# Antibody replacements against an HTH hxlR-type domain-containing protein

The target is an HTH hxlR-type domain-containing protein from Hyphomicrobiales.

Target sequence: MIWEARRQYARMRKWLPAGKEGKVHRPTENGFATAIKMVSGKWKLDIICELGASPRRFGRLRQSIPAISEKMLTQQLRELEADGLVNRKVHPGSPAKVVYSLTESGSTLCAGAEGLCRWGEQFRCSGQPA

Starting antibody Fv, numbered sequentially along each chain: VH: QVQLQESGPGLVKPSETLSLTCTVSGFSISNGYWHWVRQAPGKGLEWLGVIVAFGVTRYNTPFTSRLTISVDTSKNQFSLKLSSVTAADTAVYYCARSITYNLDHWGQGTLVTVSS VL: EIVLTQSPDFQSVTPKEKVTITCRASQSIEYSLHWYQQKPDQSPKLLIKHTNDLESGIPSRFSGSGSGTDFTLTINSLEAEDAATYYCQQSYNRTATFGQGTKLEIK

Predicted complex (target, then binder):
């Protein structure tokens, strides 16, 4: 148990931004650098910008970011959820439908980064580079 | 507690520019989406546009040539200018906030009458 | 452009009855639909967000359902204070288009 907890702690500290204990260690020179690091995953800005427009089902997100693989989208969404930037809601039904949206933290980040999202729309955020 | 308050002239002459300011208290304007919505007497709600503190805007299509929304982060305010007004622009004007795109806080509204 | 069409435009209802108001979108907006109540000479008030999430402080007699193009606001047992105009609003494309409104009156 103690040995396993130490192993989990070591893995969690490696590049995980969301842990309460063993918090992610990022260079903190200024607020701009911190913000850039939080969205620095290959597809994270694209996902945040798309969810900033509207909550989306997985398939709709996939269509909006054509270059992303299904596996990569799954991984990026998991990381964003773990970081507290994306929320995952299950709508009951047959079949049940999973919808992703920005949390309040994710939305305030998106609002602050709207210029980057708009710049990316002509390249990646819209999925239609100029 | 988040509060929004519209201010500006209640009477504007035709062909002039309607100008309103919304003052935000209890919340930093840098962290939200800031909307203008209007309602002509006896009519429904009409969305005009939205701004974020970075200055990025989106306008409802009929207003793209006449509408300017701006933000002053130092005063925690955002503003609306609607040029070349006519009697059709007579309405109650609301400012509102969204975080996740529903409009969760509204100002009390201010009536602007366009008349000679 | 996304157009929201509400039905009915006007409804006169007896207290304690169930009231259903519909909102139809001209294209799929998935779950990005919100409902507002506006009483005379007041600002609109958010009732339901994201199709079916009841806003804090709103009575549980209000509920929402739907997806895609067809959405419903339900008031399970109408109270006198529920006499108001109700609006749906979409947020699917970074805009905030409203339906034309549904006025409820008490018989």
């Amino acid at each position: 148990m103690i040995w396993e907890a130490r192993r989990q702690y070591a893995r969690m500290r490696k590049w995980l931004p969301a842990g309460k204990e063993g918090k992610v260690h990022r260079p903190t020179e200024n607020g701009f650098a911190t913000a850039i690091k939080m969205v620095s995953g290959k597809w994270k800005l694209d996902i945040i910008c798309e969810l900033g427009a509207s909550p989306r089902r997985f398939g709709r997100l996939r269509q909006s970011i054509p270059a992303i693989s299904e596996k990569m989208l799954t991984q990026q969404l998991r990381e964003l959820e773990a970081d507290g930037l994306v929320n995952r809601k299950v709508h009951p039904g047959s079949p049940a439908k999973v919808v992703y949206s920005l949390t309040e933290s994710g939305s305030t980040l998106c609002a602050g980064a709207e210029g980057l999202c708009r710049w990316g729309e002509q390249f990646r955020c819209s999925g239609q580079p100029a | 507690q988040v509060q929004l308050q519209e201010s500006g002239p209640g009477l504007v002459k035709p062909s002039e520019t309607l100008s309103l300011t919304c003052t935000v208290s209890g919340f930093s304007i840098s962290n939200g989406y800031w909307h203008w919505v209007r309602q002509a007497p006896g009519k429904g709600l009409e969305w005009l546009g939205v701004i974020v503190a970075f200055g990025v805007t989106r306008y409802n299509t009929p207003f793209t040539s006449r509408l300017t929304i701006s933000v002053d982060t130092s005063k925690n305010q955002f503003s609306l200018k609607l040029s070349s007004v006519t009697a059709a622009d007579t309405a109650v004007y609301y400012c509102a906030r969204s975080i996740t795109y529903n409009l969760d806080h509204w100002g009390q509204g201010t009536l602007v009458t366009v008349s000679s | 452009e996304i157009v929201l069409t509400q039905s009915p435009d006007f409804q006169s209802v007896t207290p304690k009855e169930k009231v259903t108001i519909t909102c139809r979108a001209s294209q799929s907006i998935e779950y990005s639909l919100h409902w507002y109540q506006q009483k005379p000479d007041q600002s609109p008030k958010l009732l339901i967000k994201h199709t079916n999430d009841l806003e804090s402080g709103i009575p549980s007699r209000f509920s929402g359902s739907g997806s895609g193009t067809d959405f419903t606001l339900t008031i399970n047992s109408l109270e006198a204070e529920d006499a108001a105009t109700y609006y749906c609003q979409q947020s699917y494309n970074r805009t905030a288009t409203f339906g034309q409104g549904t006025k409820l009156e008490i018989k």

All structures and binding outcomes here are computed, not measured.

## The light-chain loops and CDR-H3

VL D53 forms a salt bridge with target K89. Does VL D53G improve predicted binding?

Result: No, it is roughly neutral, and the starting design remains the current lead. Glycine makes no lasting contact, which suggests the salt bridge adds little.

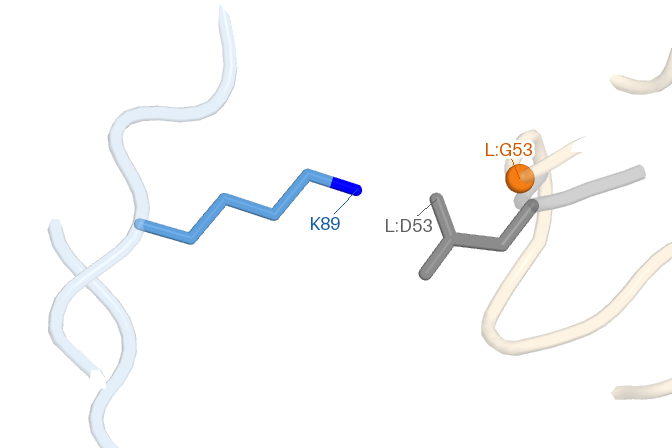
VL D53G is shown by target K89, with the old side chain gray, the new one orange and the target blue. The close-ups each come from a single predicted structure, whose polar contacts are dashed; the description keeps to bonds found in a majority of the models.

VH Y101 rests against target G52, while VL Y92 touches target S54 and R56 and hydrogen-bonds to R56 and R60. Could VH Y101M/VL Y92R cost the binder some of its grip?

Result: Yes, the predicted grip loosens, and the variant is dropped. No reliable bound structure emerges. Losing the aromatic rings may hurt, as may placing arginine near target arginines.

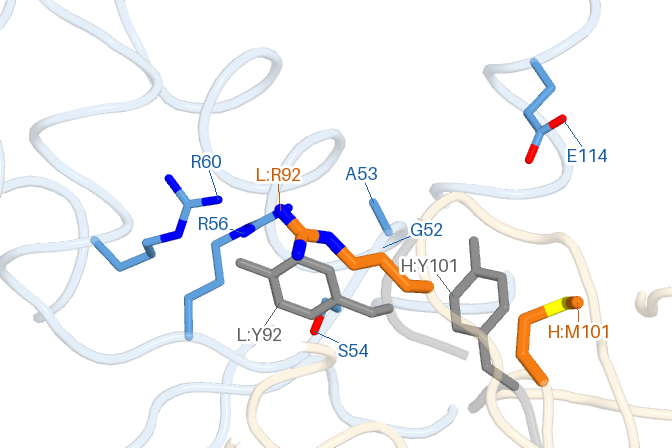
VH Y101M/VL Y92R is shown with target G52, S54, R56 and R60.

VH Y101R/VL Y92R replaces the same two tyrosines. Is this variant predicted to improve on the current lead?

Result: No, it is a large step backward, again without a trustworthy placement. Both variants share VL Y92R, so in that background arginine seems to suit VH 101 even less than methionine does.

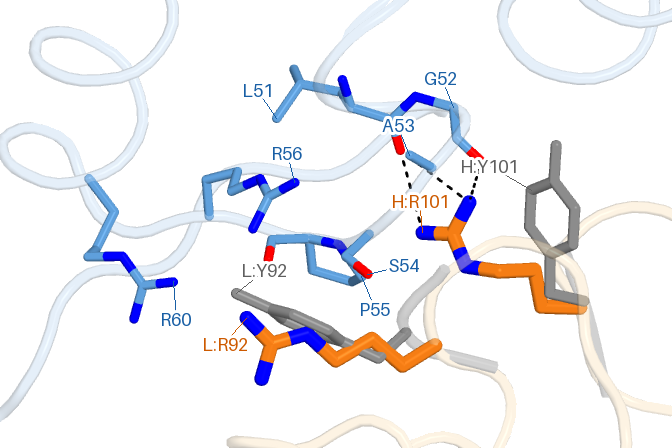
VH Y101R/VL Y92R is shown with target L51 through R56 and R60.

VH S98 has no stable contact, and VL S32 hydrogen-bonds to target S54. Which word fits the predicted binding of VH S98R/VL S32G: stronger or weaker?

Result: Stronger, and this variant becomes the current lead. VH R98 hydrogen-bonds to the backbone of target G52, while VL G32 gives up serine's bond. VH Y101 trades target G52 for S101, VL E30 gains a salt bridge with target R57, and VL Y92 leaves target R56. Arginine's reach may help, but neither replacement is tested alone.

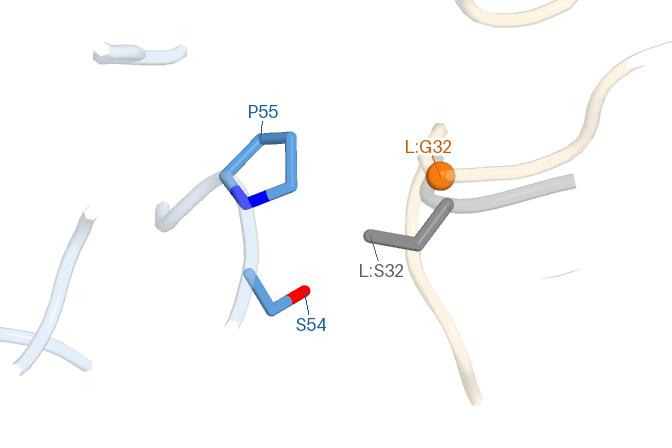
VL S32G is shown beside target S54 and P55.

VL D53 still pairs with target K89. Would VL D53P be a gain or a loss for predicted binding?

Result: Neither one, so aspartate stays. Proline only grazes target K89, and VL N52 loses its hydrogen bond to that lysine. VH V52 slips off target A111, while VL Y92 regains its bond to target R56. Again the salt bridge looks dispensable.

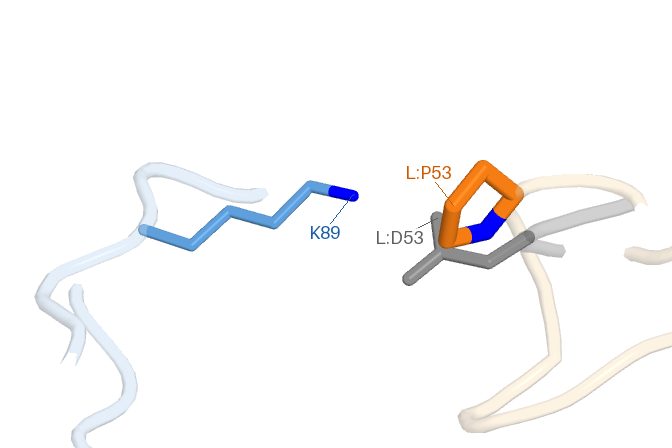
VL D53P is shown beside target K89.

## CDR-H2 and the surrounding loops

VH V52 lies against A111 and E114 in a target helix. Does VH V52N improve predicted binding?

Result: Yes, and it joins the current lead. Asparagine still touches target A111 and adds hydrogen bonds to that residue's backbone and to E114, so a small amide probably suits this partly polar spot. VH F54 gains contact with target A111 and VL Y92 with R56, while VH N31 leaves target T108 and VH Y101 leaves L51.

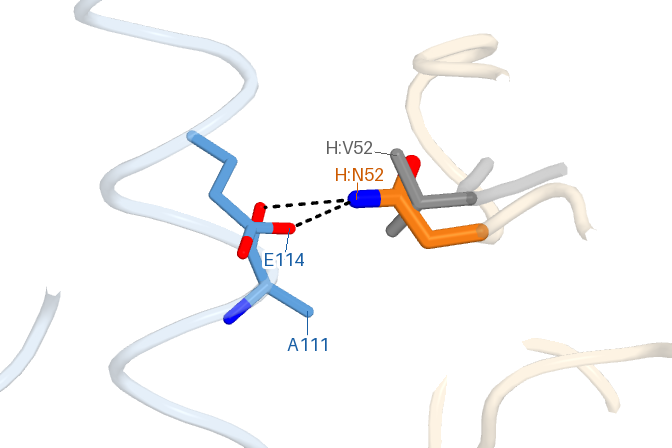
VH V52N is shown with target A111 and E114.

The VH G55 backbone hydrogen-bonds to target R118, and VH V56 sits against target E114 and R118. VH T100 brushes target L102, T103, E104 and S107, and VL S91 brushes target A53 and S54. Could VH G55E/VH V56A/VH T100V/VL S91A weaken the grip?

Result: Yes, the modelled grip loosens, and none is kept. VH E55 retains the backbone bond and VH V100 settles against target L102 and S107. However, VH A56 hardly reaches its partners, VL A91 only grazes target A53, and VL Y92 loses target R56 and R60. Shrinking VH 56 is one plausible cause among several.

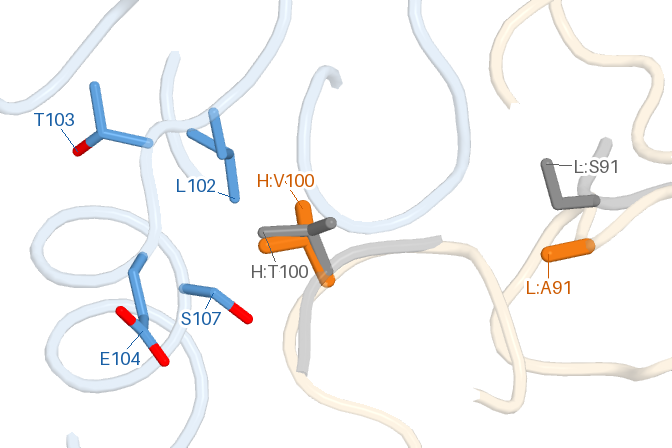
VH T100V/VL S91A is shown with target L102, T103, E104 and S107.

VH N52 hydrogen-bonds to target A111 and E114, while VL H50 skims target P55 and H91. Is VH N52L/VL H50Q predicted to be an improvement?

Result: No, it is roughly equal, and the current lead stands. Leucine loses both bonds and only brushes target E114, whereas glutamine meets target P55 and hydrogen-bonds to S101. A gain at one site may offset a loss at the other.

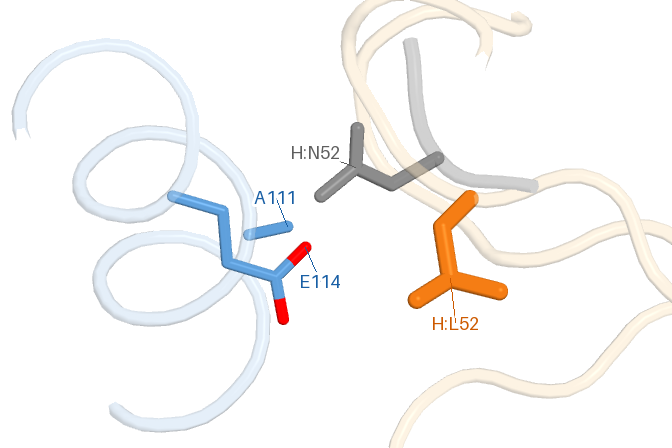
VH N52L is shown with target A111 and E114.

VH S30 and VH A53 make no lasting contact, VL D53 pairs with target K89, and VL S91 brushes target A53 and S54. Is predicted binding stronger or weaker with VH S30N/VH A53P/VL D53E/VL S91L?

Result: Stronger, and all four enter the current lead. VH N30 stays clear of the target, VH P53 grazes target A111, VL E53 keeps the salt bridge, and VL L91 skims target G52 through S54. These contacts explain little, so the benefit may be indirect. The VH F54 backbone gains a hydrogen bond to target R118, and VL E30 meets target R56 and forms a salt bridge with R60, although VL Y92 leaves target S54 and R56.

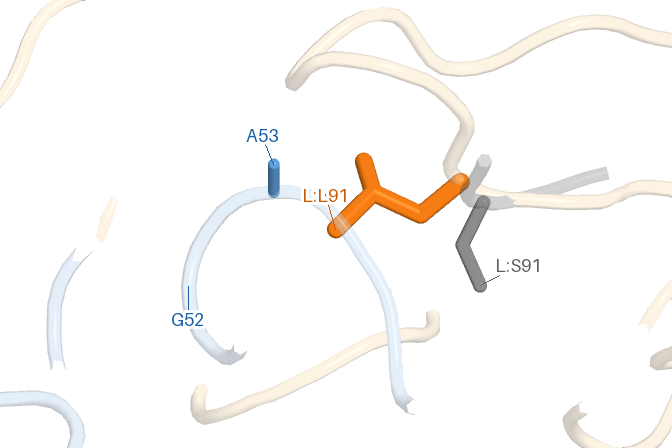
VL S91L is shown beside target G52 and A53.

## CDR-H3, CDR-L3 and their neighbors

VH N102 has no stable contact with the target. Would VH N102A be a predicted gain or loss?

Result: Neither one, and asparagine stays. Alanine makes no contact either. VL E30 loses target R56 and R60, which suggests those contacts are not essential.

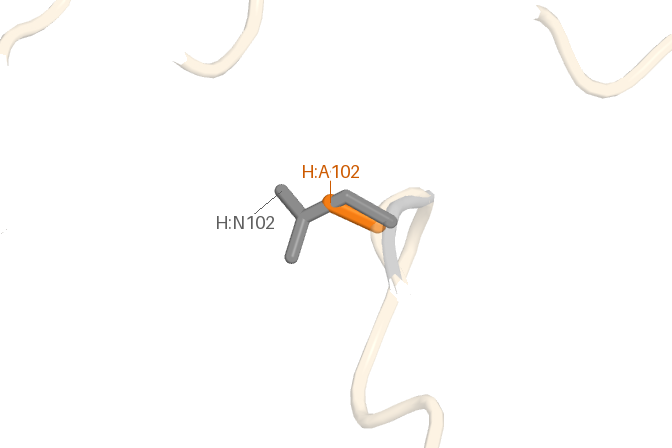
VH N102A is shown with no target residue near enough to draw.

VL N93 lightly touches target A53. Does VL N93T improve computed binding?

Result: No, it is roughly neutral and is not carried forward. Threonine touches the same residue just as lightly, as might be expected at a peripheral position.

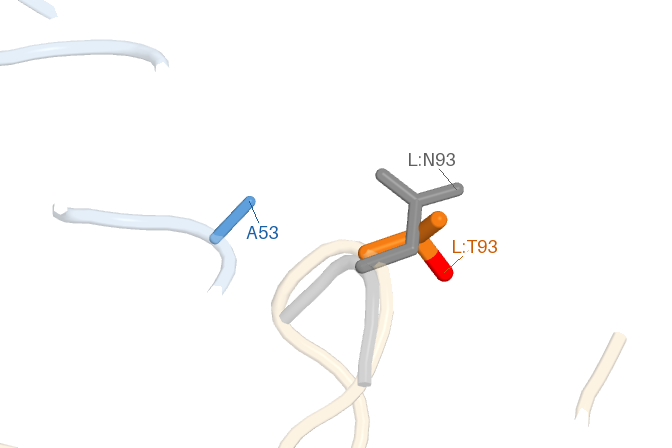
VL N93T is shown beside target A53.

VH P53 grazes target A111, VH F54 covers target A111 and G112 and bonds through its backbone to R118, and VH V56 meets target E114 and R118. VH Y101 hydrogen-bonds to the target backbone at L51 and L102 and lies against S54, P55 and S101. Could VH P53F/VH F54V/VH V56Y/VH Y101V cost some grip?

Result: Yes, the predicted grip loosens greatly, and the current lead stands. The new contacts cannot be modelled reliably. Removing two well-placed aromatic rings is a likely cause, though added bulk at VH 53 and 56 could also interfere.

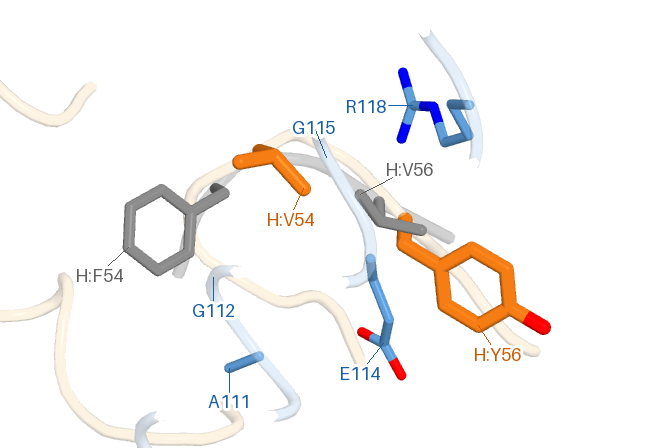
VH F54V/VH V56Y is shown with target A111, G112, E114, G115 and R118.

VH N52 bonds to target A111 and E114, and VH Y101 to target L51 and L102. VL L91 skims target G52 through S54, and VL A96 has no lasting contact. Is VH N52T/VH Y101K/VL L91D/VL A96V predicted to improve on the current lead?

Result: No, it is a large step backward. Threonine only brushes asparagine's former partners, and lysine bonds instead to the target backbone at G52 and A53. VL D91 grazes target A53, VL V96 stays clear, and VH F54 and G55 lose their backbone bonds to target R118. Lost hydrogen bonds and ring packing probably contribute, but no single replacement can be blamed.

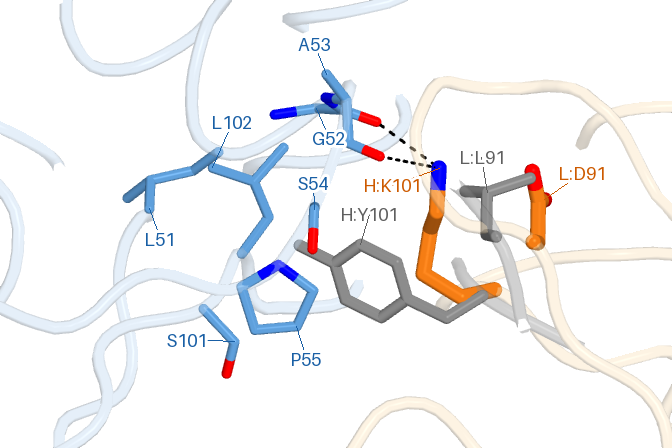
VH Y101K/VL L91D is shown with target L51 through P55, S101 and L102.

VH I99 rests on target E104 and hydrogen-bonds through its backbone to target S107. Which describes the predicted binding of VH I99V: stronger or weaker?

Result: Neither; it is about equal, and isoleucine stays. Valine keeps both contacts, so the extra carbon appears unnecessary.

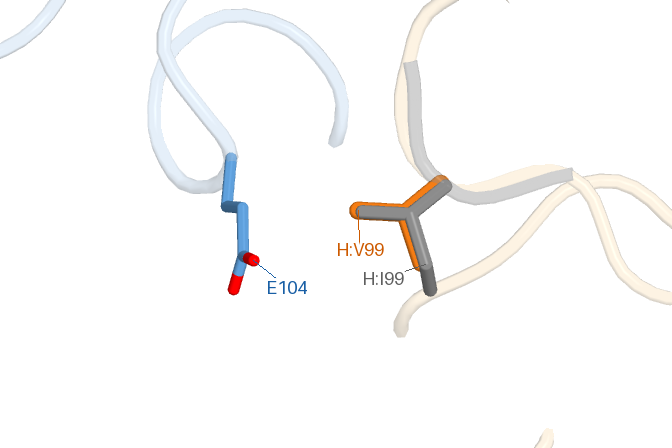
VH I99V is shown beside target E104.

## What this target wants from a binder

The best design carries VH S30N/V52N/A53P/S98R and VL S32G/D53E/S91L. It is predicted to bind far better than the start, with moderate confidence in the modelled interface.

Final sequences: VH: QVQLQESGPGLVKPSETLSLTCTVSGFSINNGYWHWVRQAPGKGLEWLGVINPFGVTRYNTPFTSRLTISVDTSKNQFSLKLSSVTAADTAVYYCARRITYNLDHWGQGTLVTVSS VL: EIVLTQSPDFQSVTPKEKVTITCRASQSIEYGLHWYQQKPDQSPKLLIKHTNELESGIPSRFSGSGSGTDFTLTINSLEAEDAATYYCQQLYNRTATFGQGTKLEIK

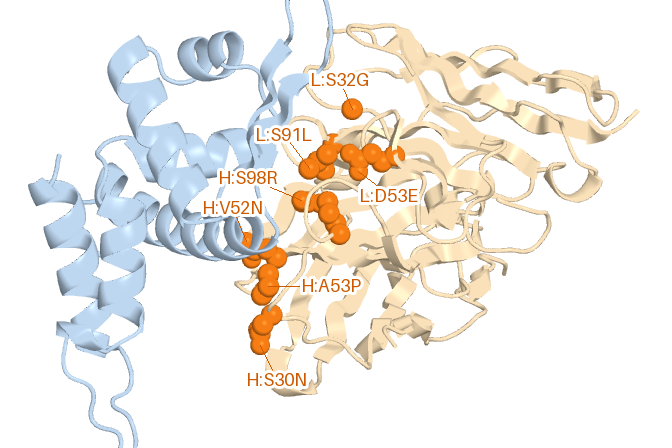
The final complex is shown with the target pale blue, the binder pale orange and the replaced side chains as orange spheres.

Along the target helix bearing A111, E114 and R118, the predictions favor hydrogen bonding beside close packing. Asparagine at VH 52 is the only replacement that helps when tested alone. VH Y33, F54, G55 and V56 complete that patch, and either isoleucine or valine serves at VH 99.

The favored design also keeps VH Y101 between target L51 and L102, acidic VL E30 by target R57 and R60, and basic VL R94 by target E114. VH R98 arrives in a favorable pair, but its bond is not among the final contacts. VL 53, VL 93 and VH 102 tolerate the replacements tried.

The predictions argue against replacing VH Y101, VH V56 or VL Y92. Every variant that does so fares worse, though each carries other replacements too.